Antibody variants against a bacterial Mrr domain protein

The target is a bacterial protein containing a type IV restriction endonuclease Mrr domain, and the sequence used may be just one domain of it. The site spans helices, strands and loops, mixing charged side chains with hydrophobic patches and exposed backbone.

Target sequence: MSKHESWRTRQYWKEVGGLLIEEFYAVRRSDKNNTAGRHIDGVIVLGEKEQIAKSSVYDLQGKDIIVIQTKASRLGMYLMGQAFFSRELMKRFKPNSIRVVAICKQSDVEMEKLCAEHNIQVVVIPDK

Starting antibody Fv: VH: QITLKESGPTLVKPTQTLTLTCTFSGFDGKPDLIVMSWIRQPPGKALEWLASILNEYYKFYNPSLKSRLTVTKDTSKNQVVLTMTNMDPVDTATYYCARLIKQAFAYWGQGTLVTVSS VL: DIQMTQSPSSLSTSVGDRVTITCRASQDIHYNIAWYQQKPGKAPKLLIYDADTLQSGVASRFSGSGSGTDFTFTISSLQPEDVATYFCQQNSADIATFGQGTKLEIK

Here is the predicted structure of the unmutated complex.
Amino acid sequence: MSKHESWRTRQYWKEVGGLLIEEFYAVRRSDKNNTAGRHIDGVIVLGEKEQIAKSSVYDLQGKDIIVIQTKASRLGMYLMGQAFFSRELMKRFKPNSIRVVAICKQSDVEMEKLCAEHNIQVVVIPDK
Amino acid sequence: QITLKESGPTLVKPTQTLTLTCTFSGFDGKPDLIVMSWIRQPPGKALEWLASILNEYYKFYNPSLKSRLTVTKDTSKNQVVLTMTNMDPVDTATYYCARLIKQAFAYWGQGTLVTVSS
Amino acid sequence: DIQMTQSPSSLSTSVGDRVTITCRASQDIHYNIAWYQQKPGKAPKLLIYDADTLQSGVASRFSGSGSGTDFTFTISSLQPEDVATYFCQQNSADIATFGQGTKLEIK
Repeated sequence: MSKHESWRTRQYWKEVGGLLIEEFYAVRRSDKNNTAGRHIDGVIVLGEKEQIAKSSVYDLQGKDIIVIQTKASRLGMYLMGQAFFSRELMKRFKPNSIRVVAICKQSDVEMEKLCAEHNIQVVVIPDK
Repeated sequence: QITLKESGPTLVKPTQTLTLTCTFSGFDGKPDLIVMSWIRQPPGKALEWLASILNEYYKFYNPSLKSRLTVTKDTSKNQVVLTMTNMDPVDTATYYCARLIKQAFAYWGQGTLVTVSS
Repeated sequence: DIQMTQSPSSLSTSVGDRVTITCRASQDIHYNIAWYQQKPGKAPKLLIYDADTLQSGVASRFSGSGSGTDFTFTISSLQPEDVATYFCQQNSADIATFGQGTKLEIK
């Protein structure tokens, strides 16, 4: 996650609170099983005290979480696809609920409609 | 300096629709991150949350009042508008707007008393 | 809906005394509780969030504790200006609910 993506993820987290886990290690790499490692840009664990996690691996079972994917660009299908499938990947951790947030620099009317249809919340944070 | 100010009518007749506007300012120029909420308090009674809004695709309503409530946000004007239909004398209350930060209402407007009577 | 049961409903005590107010949530809300002070004719003021984190500019005599379903708010040494009604609040699942309040008075 780039400096501009990390900054945006943290701006959103400062409004929401809870435990922020950056670069959450969702899928372990396994050459034996032909599996690439996958990290999620951000996971917020709601109800927890405000802090940034010291590890990228946490027990999410029974927790209410926000799954975050961030780009320092206009809302596009690459970011939308990452957000959509990040929800599916996170189901393996058996959280109580999952909200999905796509953070971008600028929105797009047609893409935002598609995000809403798939329960992906769009958050716009322009450059400063 | 963060400020919130409610505006709208102070007297509404039964069955009429109430429209309240909250104007917010003094935030870091990121109005698209600002979750605004409406909360009311009948005289001498507890606070009752009505609605919260980040944008048109992310908003929530008190389930017991959902059919009567609409909340909208215009980030270009830094305004949030609450509409509540079919007002009744029991809806007489002070109506507050507030900013939700870290799951708590950190900043409040001064409130506006809305009286519902003939 | 998560209900917040606050007790006592009213309390009368002396300047300098320790004040304790409790809230019980109808289900596990972890640390997601806030405490407010409201003086007559005024908007509520946030004192504590995340169960035990003091809001900026709030006096250190105010504190909170607890997790899960049982929470406590404490004023370590009551001052005359602390006469007010105190509320707890939770916001799990984006639905906020408040306790009924505790009216605090000085003998």

Numbering is sequential along each chain. All structures and effects come from comparing computed models, and none is measured. Each round edits the parent, the best design so far.

Round 1 makes light-chain H30->G in CDR-L1, and the predicted effect is neutral. The histidine rests against target G47, which glycine hardly reaches. Meanwhile light-chain Y31 gains contact with target E48, and light-chain D50 adds a backbone hydrogen bond and a salt bridge to target K49, perhaps offsetting the loss. The parent stays.

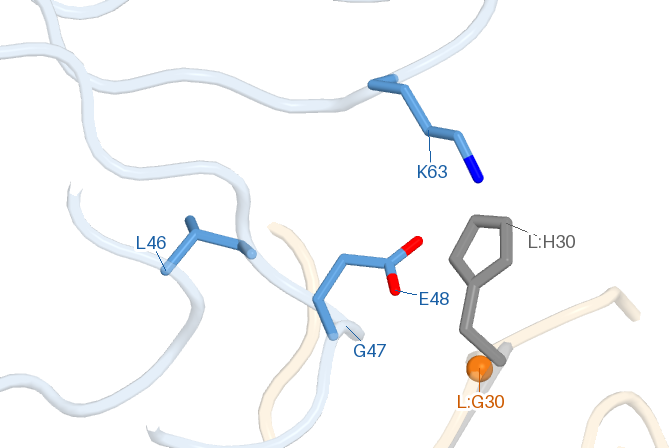
Light-chain H30->G beside target L46, G47 and E48, with the old side chain gray, the new one orange and target residues blue. Only one of the repeated predictions is pictured each time, with dashes for its possible hydrogen bonds; the description keeps to bonds found in a majority of the models.

In round 2, light-chain S92->R in CDR-L3 comes out ahead in the prediction. Serine has no stable contact with the target, whereas arginine forms a salt bridge with target D64. Its length and positive charge probably let it use an acidic group that serine cannot reach. The edit is carried forward.

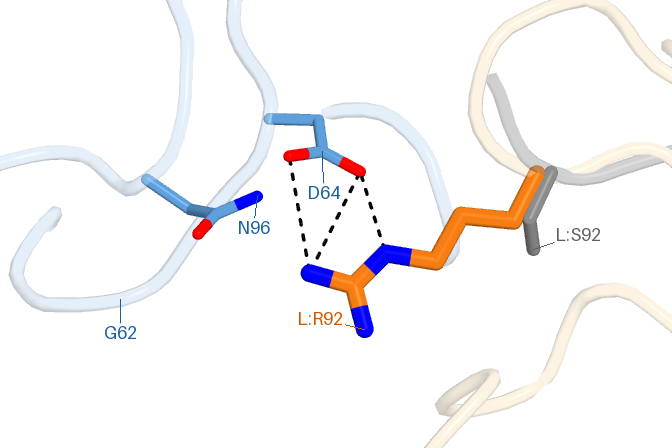
Light-chain S92->R with target G62, D64 and N96.

Round 3 tries heavy-chain D32->S/Y57->F, which is about as likely to bind as the parent, by the model. In CDR-H1, serine hydrogen-bonds to the backbone of target V124, which aspartate only grazed, but heavy-chain L33 loses contact with target E15. In CDR-H2, phenylalanine lies against target E112 and A116 just as tyrosine did, suggesting that the hydroxyl adds little. Neither edit is kept.

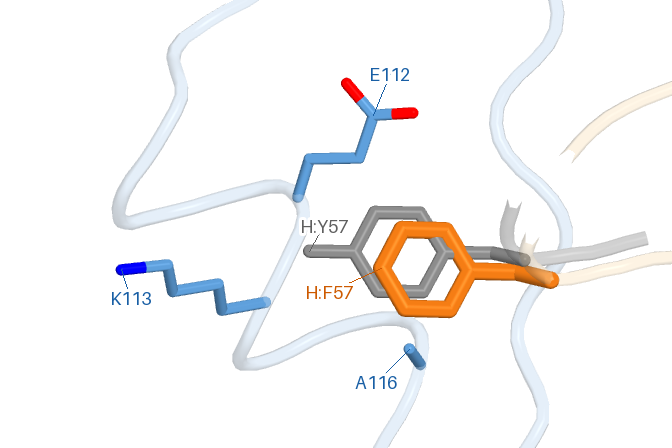
Heavy-chain Y57->F with target E112, K113 and A116.

Round 4 combines heavy-chain K30->P/light-chain H30->G, and the predicted effect is positive. The CDR-H1 lysine lay against target W7, while proline sits on target I125 and P126, a nonpolar patch that plausibly suits its ring. Nearby, heavy-chain D32 now contacts target V124 and hydrogen-bonds to its backbone. The light-chain glycine again gives up most contact with target G47, as light-chain Y31 picks up target E48. Since that edit alone was neutral on an earlier parent, the proline is the likelier source of the gain. Both are carried forward.

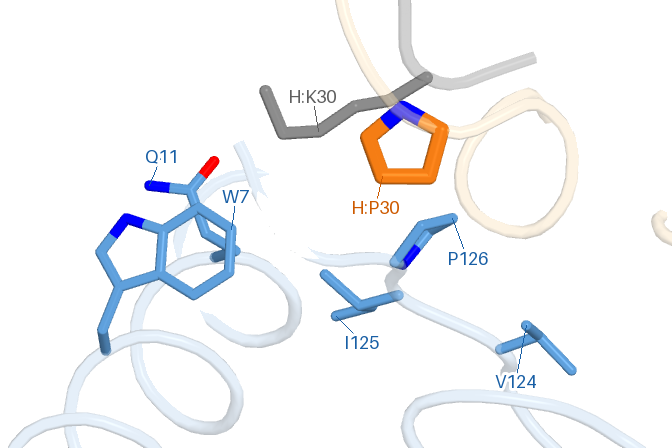
Heavy-chain K30->P with target W7, V124, I125 and P126.

With light-chain R92->T, round 5 falls far behind in the prediction. Short, uncharged threonine scarcely meets target D64, and the salt bridge disappears. Heavy-chain D32 also loses its hydrogen bond to target V124. The drop supports the inference that the charge pair matters, and the parent retains arginine.

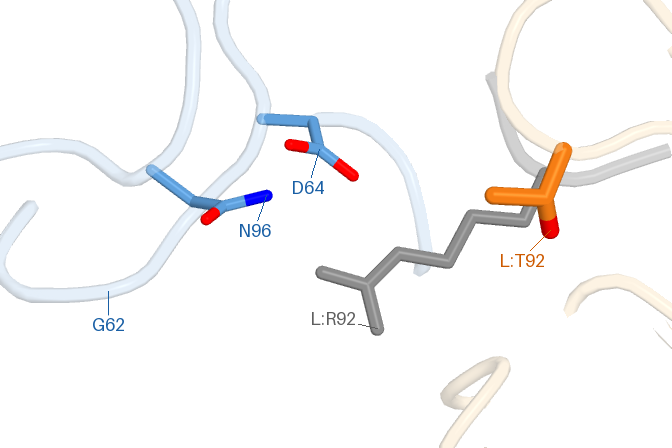
Light-chain R92->T with target G62, D64 and N96.

Round 6 introduces heavy-chain L54->P in CDR-H2, making the design more likely to bind, by the model. Both leucine and proline only brush target Q121, so the effect looks indirect. Heavy-chain N55 gains a hydrogen bond to target E112, while heavy-chain Y57 loses target A116. Heavy-chain D32 shifts its packing from target V124 to V123 and comes near the like-charged target E112. Proline restricts the backbone and may hold the loop in a shape whose benefits outweigh these costs. The edit joins the parent.

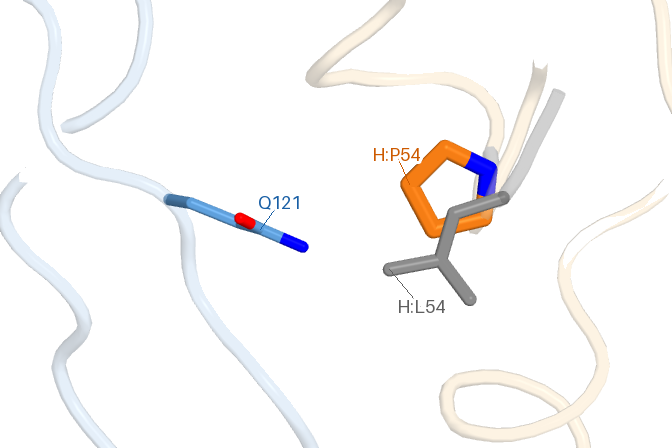
Heavy-chain L54->P with target Q121.

Round 7 pairs heavy-chain I101->F/light-chain Y31->F and comes out level in the prediction. The CDR-H3 phenylalanine leans on target E15, which isoleucine hardly reached, but heavy-chain L33 loses target Q11. The light-chain phenylalanine preserves the backbone hydrogen bond to target G47 and the packing against E48 and K49, none of which seems to need a hydroxyl. The parent is unchanged.

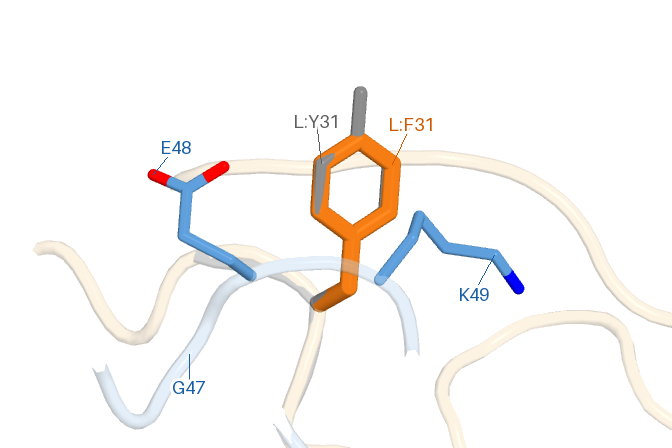
Light-chain Y31->F with target G47, E48 and K49.

For heavy-chain L33->I/Y58->D in round 8, the predicted effect is negative. The CDR-H1 leucine fits among target Q11, Y12, E15 and I125, whereas isoleucine, branched nearer the backbone, keeps only E15 and I125. The CDR-H2 tyrosine covers target R99, N119, I120 and Q121 and hydrogen-bonds to N119, but the small aspartate retains only Q121. The bond from heavy-chain N55 to target E112 also goes. Thinner packing at either position could explain the result, and both edits are dropped.

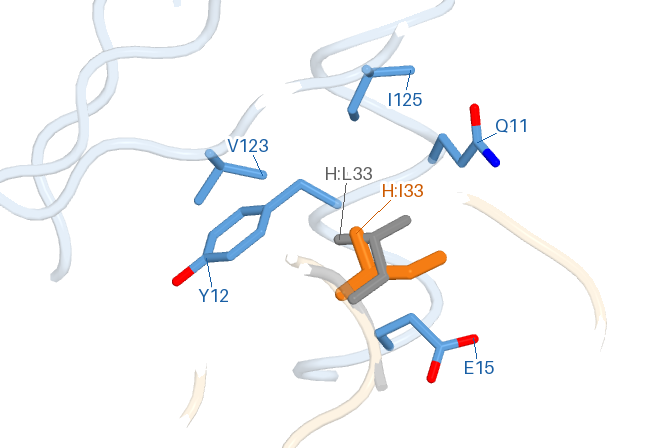
Heavy-chain L33->I with target Q11, Y12, E15 and I125.

Round 9, heavy-chain Y57->H/light-chain R92->D, is far less likely to bind, by the model. Histidine stays against target E112 and hydrogen-bonds to it, but loses tyrosine's contact with K113, and heavy-chain N55 loses its own bond to target E112. Aspartate gives up arginine's salt bridge to target D64 and its hydrogen bond to the G62 backbone, placing a negative charge beside D64 instead. Given round 5, this reversal probably does much of the damage, though the histidine's share is unknown. Neither is kept.

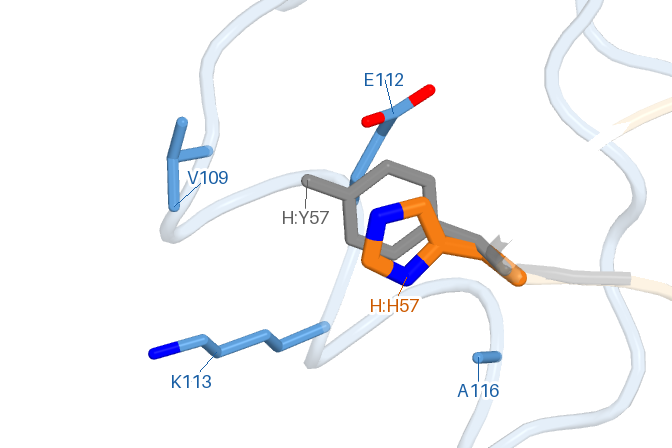
Heavy-chain Y57->H with target V109, E112, K113 and A116.

In round 10, heavy-chain D28->S/Y58->F leaves the prediction about where it was. Neither residue at CDR-H1 position 28 makes lasting contact with the target. Phenylalanine loses the hydrogen bond to target N119 and the contact with target R99, yet still covers N119, I120 and Q121, so the ring appears to matter more than the hydroxyl. The parent stands.

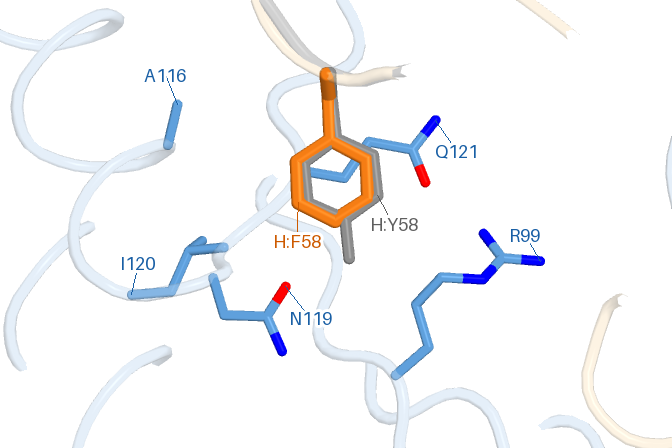
Heavy-chain Y58->F with target R99, N119, I120 and Q121.

Round 11 makes heavy-chain F60->Q in CDR-H2, with a neutral predicted effect. Glutamine keeps little of the ring's contact with target R99, and heavy-chain Y58 loses its contacts with target N119 and I120. The contacts do not explain why these losses cost so little. The edit is not adopted.

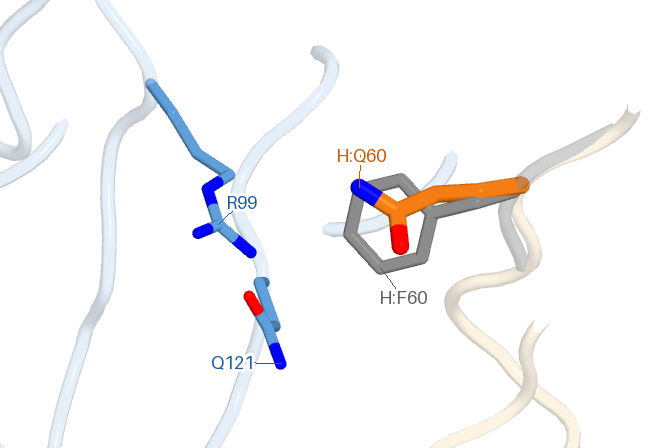
Heavy-chain F60->Q with target R99 and Q121.

Light-chain D94->N in CDR-L3 comes out even with the parent in the prediction for round 12. Asparagine is similar in size but uncharged, so the salt bridge to target R99 fades to a glancing contact. This pair seems to contribute much less than the one at target D64. Aspartate stays.

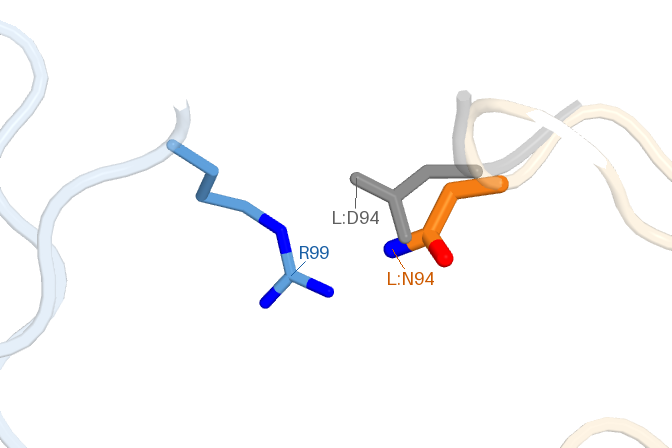
Light-chain D94->N with target R99.

Round 13 tests light-chain Y31->W, and the model finds binding about equally likely. Tryptophan keeps the backbone hydrogen bond to target G47 and the contacts with E48 and K49, and adds packing on G47. A bond between backbones needs no particular ring, which may be why tyrosine, phenylalanine and tryptophan all fit. Tyrosine is retained.

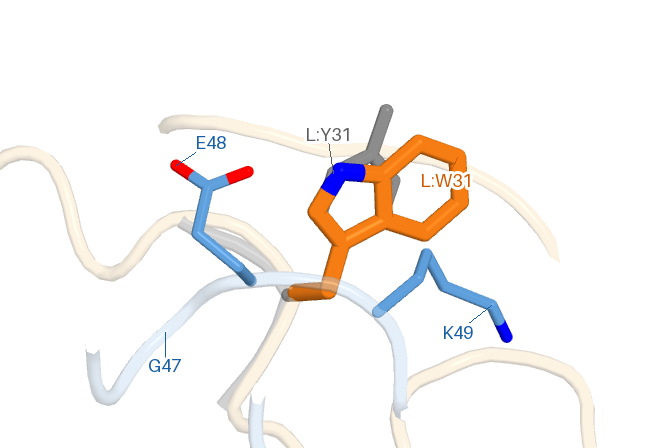
Light-chain Y31->W with target G47, E48 and K49.

Round 14 joins heavy-chain Y58->F/light-chain D50->Q, and the predicted effect is neutral. Phenylalanine behaves as in round 10. In CDR-L2, aspartate's salt bridge and other contacts with target K49, along with its bond to the E50 backbone, give way to a hydrogen bond from glutamine to target E50. Light-chain D94 also settles against target R99, so gains and losses may balance. Neither edit is carried forward.

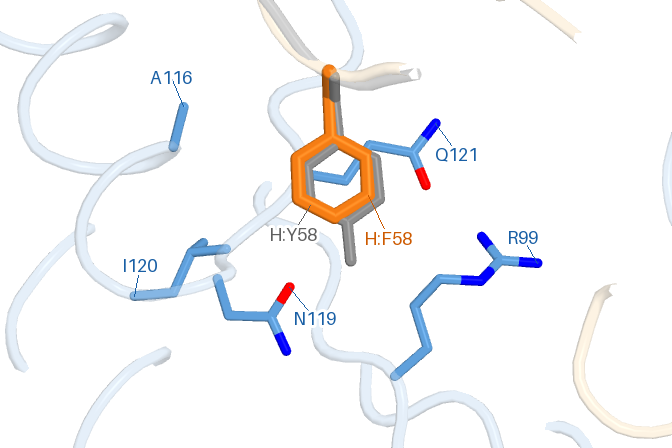
Heavy-chain Y58->F beside target R99, A116, N119, I120 and Q121.

The best design overall is the parent from round 6, carrying heavy-chain K30->P/L54->P and light-chain H30->G/S92->R. It comes out far ahead of the start in the prediction, and its interface is modelled with confidence.

Final design: VH: QITLKESGPTLVKPTQTLTLTCTFSGFDGPPDLIVMSWIRQPPGKALEWLASIPNEYYKFYNPSLKSRLTVTKDTSKNQVVLTMTNMDPVDTATYYCARLIKQAFAYWGQGTLVTVSS VL: DIQMTQSPSSLSTSVGDRVTITCRASQDIGYNIAWYQQKPGKAPKLLIYDADTLQSGVASRFSGSGSGTDFTFTISSLQPEDVATYFCQQNRADIATFGQGTKLEIK

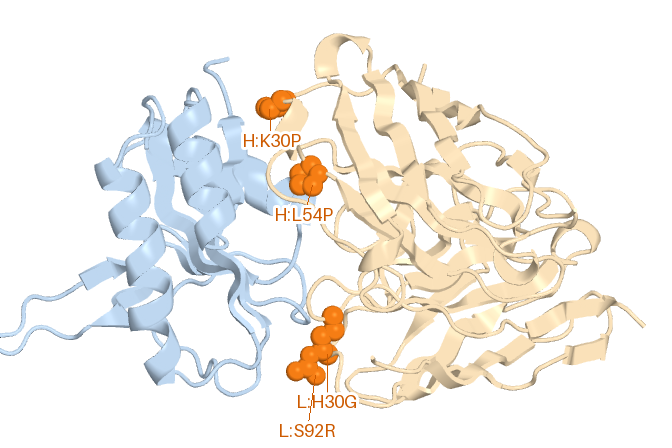
The final complex, with the target pale blue, the binder pale orange and side chains that differ from the start as orange spheres.

The predictions most clearly favor a long, positive side chain, arginine, at light-chain 92, facing target D64. They also favor proline at heavy-chain 54, apparently for loop shape, and probably at heavy-chain 30, against target I125 and P126. Packing comes from leucine at heavy-chain 33 and aromatic rings at heavy-chain 57 and 58 and light-chain 31, where the hydroxyls seem optional. Heavy-chain R99 and K102 form salt bridges with target E15 and E50, respectively, though no round tests them. The charges at light-chain 50 and 94 and the ring at heavy-chain 60 look replaceable. The predictions argue against a short or acidic residue at light-chain 92, and against combining isoleucine at heavy-chain 33 with aspartate at heavy-chain 58.